# Fitting an antibody to a HigA family antitoxin

How does an antibody grip a surface where greasy side chains lie among charges and exposed backbone? That was the problem posed by a site on a HigA family addiction module antidote protein from Pseudomonadota. Burying hydrocarbon is generally favorable, but polar groups stripped of water need new partners.

The target sequence was: MTRISNPPHPGETLREDVLPALGLTVTEAAAQLGVTRAALSRVLNGRAAISPEMALRIEGWLGIENGGRADLWLAEQLAYDLAQARAKGMPKVIRARA

We began with this antibody Fv: VH: EVQLVESGGGLVQPGRSLRLSCAASGFTSRFSISNWVRQAPGKGLEWVSGIYPVASYTSYADSVQGRFTISRDNGKNSLYLQMNSLRAEDTALYFCAKEILGGRNGISTWVWGQGTMVTVSS VL: QSELTQPRSVSGSPGQSVTISCTGSSSNIGGGYGVHWYQQHPGKAPKLLISGDNKRPSGVPDRFSGSKSGNTASLTISGLQAEDEADYYCQSFVYSTSSWVFGTGTDVTVL

Predicted starting complex, target first:
């Protein structure tokens, strides 16, 4: 999927790339997405994950032909979350045994 | 304002490889679907490949699947097309094109380069 | 891979209107995705004329208009001018493959 060892939070993509491309303020984008400004702000600043519901809102908002596929936004969130978990160190587990 | 410049075209024999590059200049959002489109001499436009801004998802026309690889380097503001196992029917002018999200007026645009010519001939 | 069908050529005299059809299927034009139209003069890159079925980007004269009904999109050039002599292509998104498809192209001749 990606060769980046430290993938950015997908909220950064929304904040740095999508909102400027649309020319929207956070307040305007939140209204269009049907969420509170506070809820959107948490995602934009990396303080909340993109949930499946938020991903579906982004899909309806942008359209799949314009980069809004919900599964791709969730894949970016997964990549970020896994990279953060790995940076904390691998958990100690026992290799599976029969 | 936004300009795309393709390079890397040339004359090659069947079975060989080429790598095309597309450099973007001017302000361009990283949130764009980036595409390669080709046009054989005297023929119409054919979409070849695209890469999504999210998850780096890629797609390919059936005619190039498994032979061509699209990639990008956002740090260099560049798009690439690695073309392997070239065939005569790949002969075309290759354009780089980016879909740029519409602003408040809702009008998305496609920005095109001028193309780089690839000729595959014995 | 499917393509969108356009007439090979149309012609008109200066000042007349011409209309170019672009016919696809429910998998592309009929799927609710915006149809784009491009003008291409010889030796030049395509230029976007119509975005999202019927929207004109900045700098495109209002004599260019687009519409869509069912599986068919149309481009109309009213008040035809000599510089409108070019090739014209439609373009649609294909949901099932997350790809794009172009029409076969139409050569517009100004008599």
């Amino acid at each position: 999927m990606t060769r980046i060892s430290n993938p950015p939070h997908p909220g950064e993509t929304l904040r740095e790339d999508v909102l400027p491309a649309l020319g929207l303020t956070v307040t305007e984008a939140a209204a269009q997405l049907g969420v509170t400004r506070a809820a959107l702000s948490r995602v934009l600043n990396g303080r909340a994950a993109i949930s499946p519901e938020m991903a579906l809102r982004i899909e309806g908002w942008l359209g799949i032909e314009n980069g809004g596929r919900a599964d791709l936004w969730l894949a970016e969130q997964l990549a970020y979350d896994l990279a953060q978990a790995r940076a904390k160190g691998m958990p100690k587990v026992i290799r599976a045994r029969a | 304002e936004v300009q795309l410049v393709e390079s890397g075209g040339g004359l090659v024999q069947p079975g060989r490889s080429l790598r095309l590059s597309c450099a973007a200049s001017g302000f361009t959002s990283r949130f764009s679907i980036s595409n390669w489109v080709r046009q054989a001499p005297g023929k119409g436009l054919e979409w070849v490949s695209g890469i999504y801004p999210v998850a780096s998802y890629t797609s390919y026309a059936d005619s190039v699947q498994g032979r061509f690889t699209i990639s990008r380097d956002n740090g260099k503001n560049s798009l690439y097309l690695q073309m392997n196992s070239l065939r005569a029917e790949d002969t075309a002018l290759y354009f780089c094109a980016k879909e740029i999200l519409g602003g408040r007026n809702g009008i998305s645009t496609w920005v095109w380069g001028q193309g780089t010519m690839v000729t595959v001939s014995s | 891979q499917s393509e969108l069908t356009q007439p090979r050529s149309v012609s008109g005299s200066p000042g007349q209107s011409v209309t170019i059809s672009c016919t696809g299927s429910s998998s592309n034009i009929g799927g609710g995705y915006g149809v784009h139209w491009y003008q291409q003069h010889p030796g030049k890159a395509p230029k976007l004329l119509i975005s999202g079925d019927n929207k004109r980007p900045s700098g495109v004269p209002d004599r260019f208009s687009g519409s869509k009904s069912g599986n068919t999109a149309s481009l109309t050039i009213s008040g035809l001018q000599a510089e409108d002599e070019a090739d014209y292509y439609c373009q649609s998104f294909v949901y099932s493959t997350s790809s794009w498809v172009f029409g076969t192209g139409t050569d517009v001749t100004v008599l």

The structures and binding outcomes here were all predicted by computer, not measured. HC and LC mark the antibody's heavy and light chains, and residues without either label belong to the target. Numbering is sequential along each chain.

## HC V54R

The first design put arginine in place of HC Val54, which rested against the target's Leu72, Trp73 and Glu76. It ranked far lower than the starting antibody. No reliable pose emerged, so we could only suspect that a long, charged side chain fitted this patch badly.

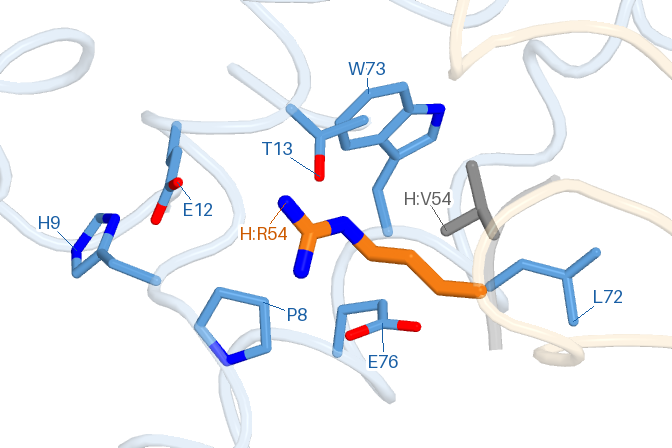
HC V54R overlaid on the earlier pose near Leu72, Trp73 and Glu76, with the old side chain gray, the new orange and target residues blue. Each close-up shows one of several predicted models, with close polar atoms joined by dashes; the description keeps to bonds found in a majority of the models.

## HC E99Y/HC G103I/LC Y33K

Next came three mutations together. HC Glu99 had grazed Glu65 and Asn66, HC Gly103 had brushed Ala21 and Leu22, and LC Tyr33 had leaned on Ile64. The combination was predicted to improve binding and became the best design so far.

HC Tyr99 hydrogen-bonded to Asn66, while the other new side chains made only glancing contact, and HC Arg104 lost its salt bridge to Glu28. Removing a negative charge near Glu65 may have helped, though no mutation could be credited alone.

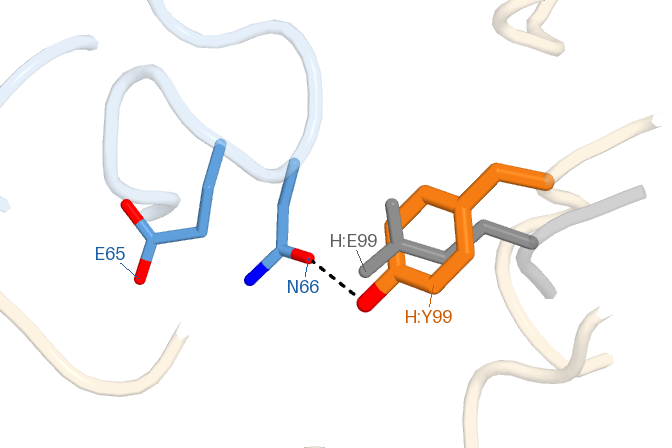
HC E99Y beside Glu65 and Asn66.

## HC G102V

On that new background, valine replaced HC Gly102, which scarcely reached Ala21 and Leu22. This design was a poorer predicted binder. The valine found no consistent partner, and the contacts left the decline unexplained.

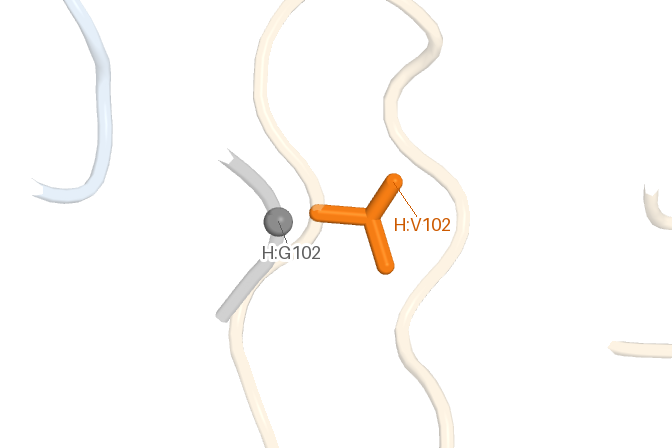
HC G102V, with the old binder overlaid on the new pose and no target residue close enough to draw.

## HC L101F

HC Leu101, in the third heavy-chain loop, lay against Leu22. Making it phenylalanine was predicted to impair binding severely. The ring reached Ala21, Leu22 and Asn66, but light-chain packing against Glu65 and Arg69 was reduced. Perhaps the extra bulk shifted the fit elsewhere.

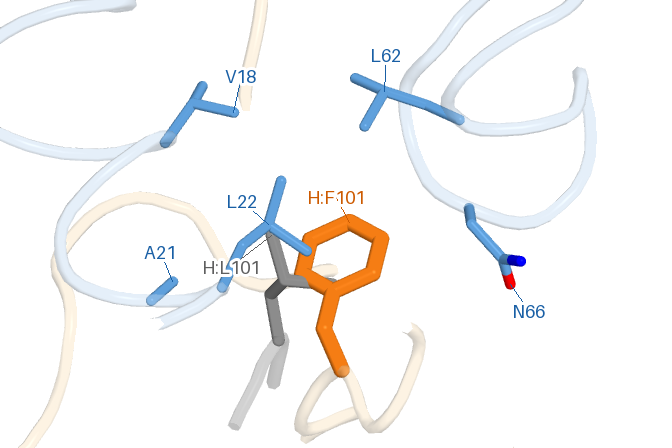
HC L101F near Ala21, Leu22 and Asn66.

## HC F31H

What about histidine for HC Phe31, nestled among Thr13, Asp17, Val18, Leu62, Gly67 and Trp73? The design was far inferior by the score. Histidine kept only Asp17, and HC Tyr52 lost hydrogen bonds to the target's backbone. This largely hydrophobic pocket probably suited the smaller, polar ring poorly.

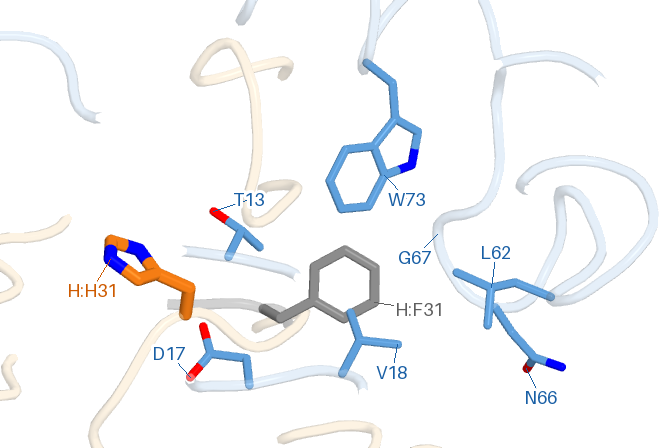
HC F31H amid Asp17, Val18, Leu62 and Trp73.

## LC F93V

LC Phe93 covered Ile64 and Glu65 in a target loop. With valine there, the design ranked lower. Only a faint touch on Glu65 remained, suggesting that valine was too short to cover the loop.

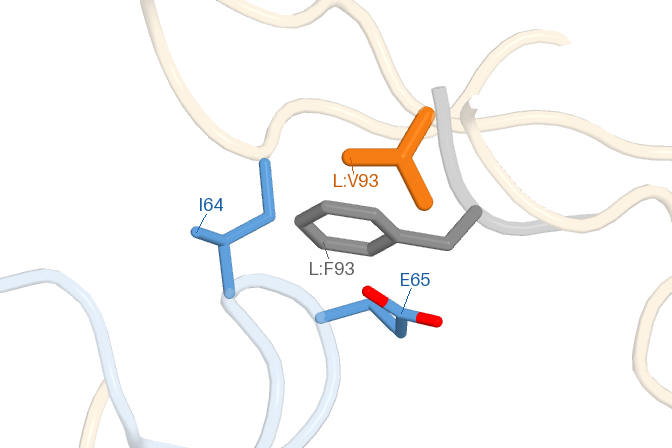
LC F93V beside Ile64 and Glu65.

## HC F31M/LC K33N/LC S98W

This design changed HC Phe31 in its pocket, LC Lys33 at the fringe of Glu65, and LC Ser98, which hydrogen-bonded to Arg69. It was predicted to destabilize the complex greatly. Its placement was too uncertain to interpret; losing the phenyl ring was one plausible cause.

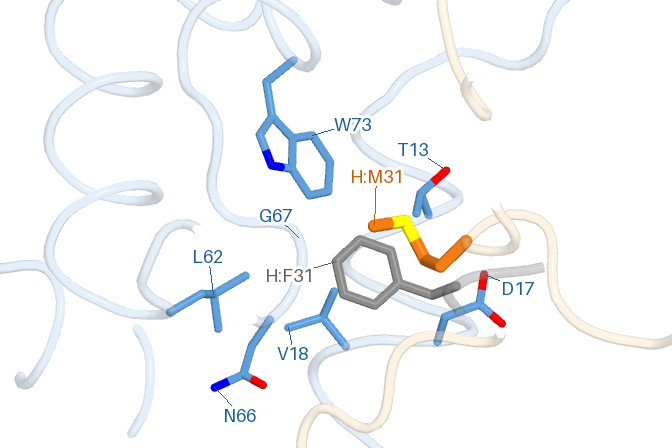
HC F31M with Val18, Leu62 and Trp73.

## HC Y99K

HC Tyr99, which touched and hydrogen-bonded to Asn66, now became lysine. The design ranked higher, and the mutation was carried forward.

Lysine preserved the hydrogen bond and added packing against Glu65. A positive charge near that carboxylate was a likely advantage, consistent with the progression from acidic to neutral to basic at this position.

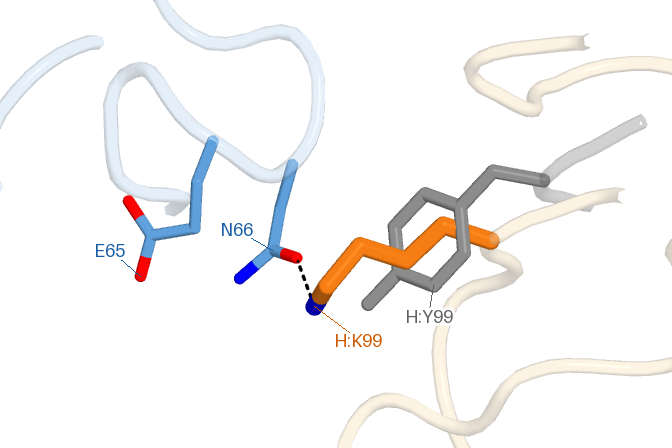
HC Y99K next to Glu65 and Asn66.

## HC Y52L/HC S108R/LC S98D

HC Tyr52 hydrogen-bonded to the backbone of Ile64, Gly67, Gly68 and Arg69, while HC Ser108 bonded to Asn66 and LC Ser98 to Arg69. Replacing all three gave a much poorer predicted binder.

LC Asp98 formed a salt bridge with Arg69, but HC Leu52 and HC Arg108 hardly met the target, and HC Arg30 lost its salt bridge to Asp17. The new charge pair apparently could not repay those losses.

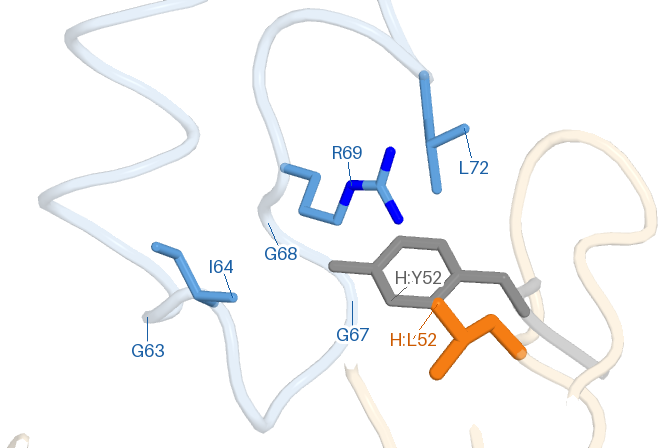
HC Y52L near Ile64, Gly67, Gly68, Arg69 and Leu72.

## HC V54K

Here lysine replaced HC Val54 against Leu72, Trp73 and Glu76. The design ranked far below the best design so far. Lysine gained a salt bridge to Glu76 and a hydrogen bond to Thr13, yet left Leu72 and Trp73, while HC Tyr52 lost some backbone bonds. Compact hydrophobic packing seemed worth more than the polar gains.

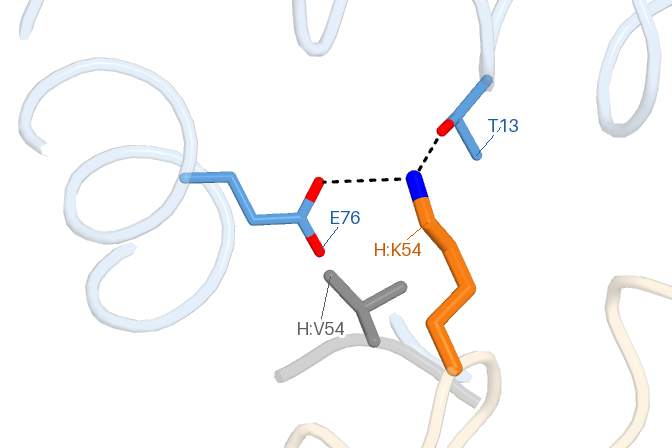
HC V54K with Thr13 and Glu76, the old binder overlaid on the new pose.

## HC G102V/LC K33Y

HC Gly102 skimmed Leu22, whereas LC Lys33 by now contacted Ile64 and formed a salt bridge with Glu65. Changing them to valine and tyrosine left predicted binding about the same, and neither was kept. Valine just reached Ala21, and tyrosine lay against Ile64 and Glu65. The effects may have been small or may have cancelled.

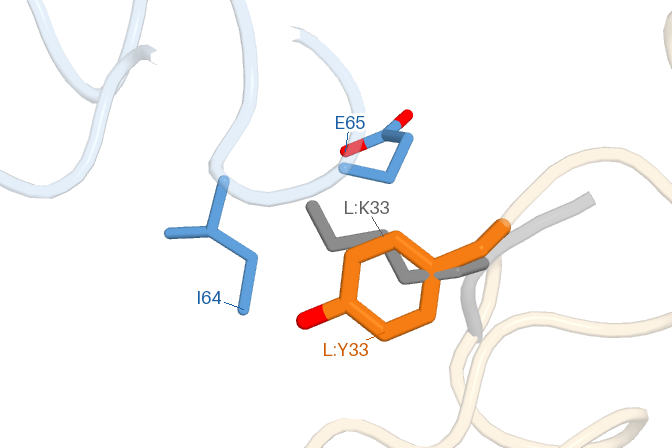
LC K33Y alongside Ile64 and Glu65.

## HC L101Y

Tyrosine then replaced HC Leu101, at this stage touching Ala21, Leu22 and Asn66. The result was inferior by the score, although tyrosine kept those partners and hydrogen-bonded to the backbone of Leu62. As with phenylalanine, added contacts did not help; leucine's shape may simply have fitted better.

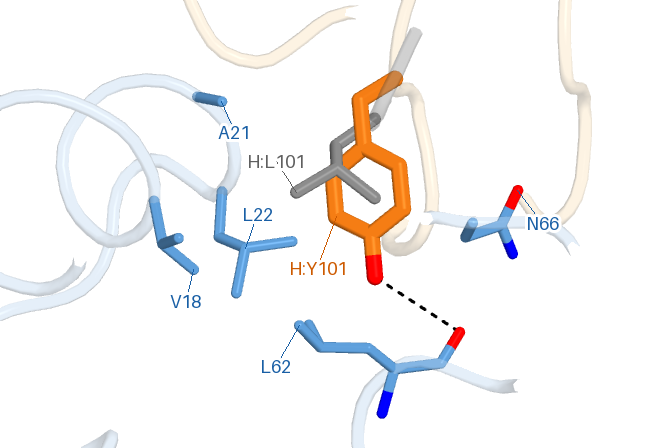
HC L101Y among Ala21, Leu22, Leu62 and Asn66.

## HC R30H/HC Y52L

This pair altered HC Arg30, the salt-bridge partner of Asp17, and HC Tyr52, which bonded to the target loop's backbone. It was predicted to impair binding sharply. Histidine only brushed Asp17, and leucine only brushed Leu72. Both lost polar interactions could have mattered, but their shares could not be separated.

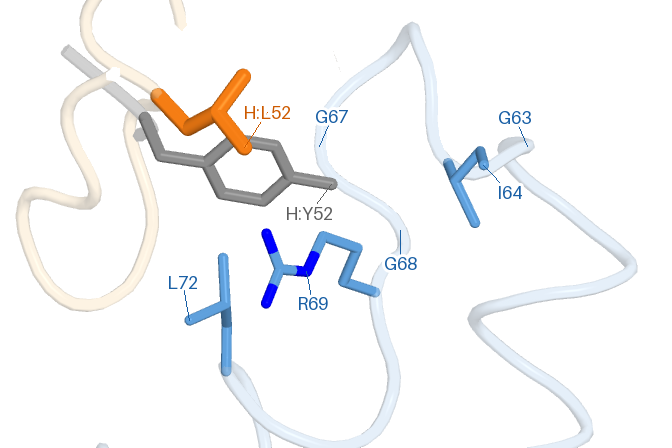
HC Y52L beside Gly67, Gly68, Arg69 and Leu72.

## LC K33V

LC Lys33, lying against Ile64 and paired with Glu65, was changed to valine. The design ranked about level, so lysine stayed. Valine touched Glu65 with no charge to offer, implying that this salt bridge contributed little.

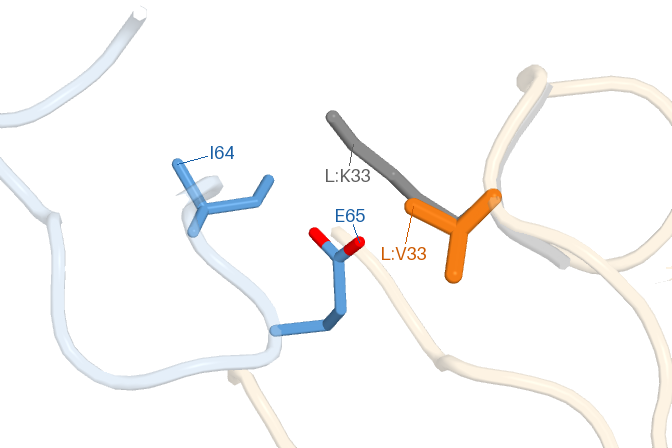
LC K33V near Ile64 and Glu65.

## HC V54N

Asparagine took the place of HC Val54 against Leu72, Trp73 and Glu76. This was predicted to destabilize the complex substantially. Its contact with Trp73 vanished, and HC Tyr52 again lost backbone bonds. Since asparagine is close to valine in size, polarity looked like the liability it shared with lysine and arginine.

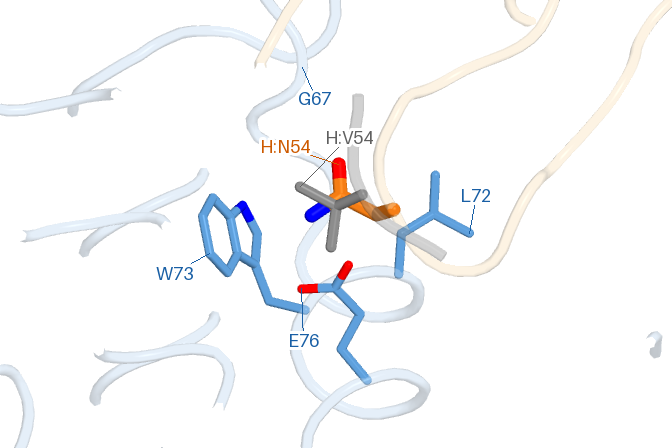
HC V54N with Leu72, Trp73 and Glu76.

## HC G102V/HC I103A

HC Gly102 and HC Ile103 both grazed Leu22, the latter also Ala21. With valine and alanine respectively, the design was a better predicted binder, and both mutations were kept.

HC Ala103 settled against Leu22 and made a backbone-to-backbone hydrogen bond with Ala21, while HC Leu101 reached Val18. HC Val102 remained peripheral. The smaller alanine may have let the loop sit closer, although it was never tested alone.

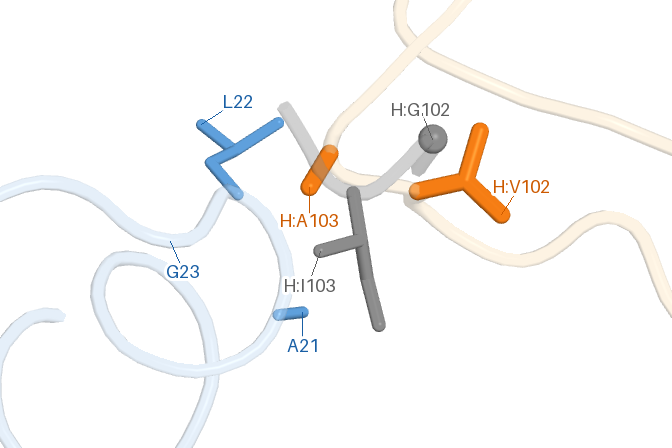
HC G102V/HC I103A beside Ala21, Leu22 and Gly23.

## The resulting antibody and the target's preferences

That last design was the best overall and ranked far higher than the start. It carried HC E99K/HC G102V/HC G103A/LC Y33K.

Its sequence was: VH: EVQLVESGGGLVQPGRSLRLSCAASGFTSRFSISNWVRQAPGKGLEWVSGIYPVASYTSYADSVQGRFTISRDNGKNSLYLQMNSLRAEDTALYFCAKKILVARNGISTWVWGQGTMVTVSS VL: QSELTQPRSVSGSPGQSVTISCTGSSSNIGGGKGVHWYQQHPGKAPKLLISGDNKRPSGVPDRFSGSKSGNTASLTISGLQAEDEADYYCQSFVYSTSSWVFGTGTDVTVL

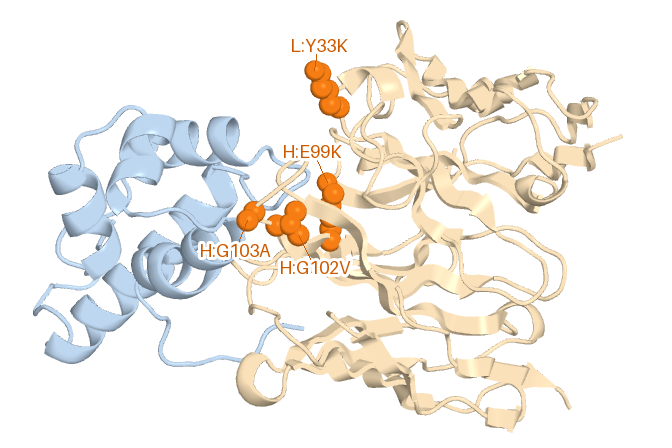
The final complex, with the target pale blue, the binder pale orange and side chains that differ from the start as orange spheres.

So what did this target want? The predictions favored a hydrophobic core: HC Phe31 among Val18, Leu62 and Trp73, compact HC Val54 on Leu72 and Trp73, aliphatic HC Leu101 against Leu22, and aromatic LC Phe93 over Ile64.

Around that core, they favored a positive hydrogen-bond donor, HC Lys99, near Glu65 and Asn66. Combined mutations also pointed, less directly, to HC Tyr52 for binding the loop backbone, HC Arg30 for pairing with Asp17, and small HC Ala103 alongside HC Val102. LC position 33 appeared tolerant.

The predictions argued against polar residues at HC positions 31 and 54, aromatic rings at HC position 101, and a short side chain at LC position 93. Above all, they disfavored gaining a salt bridge at the expense of hydrophobic packing or backbone hydrogen bonds.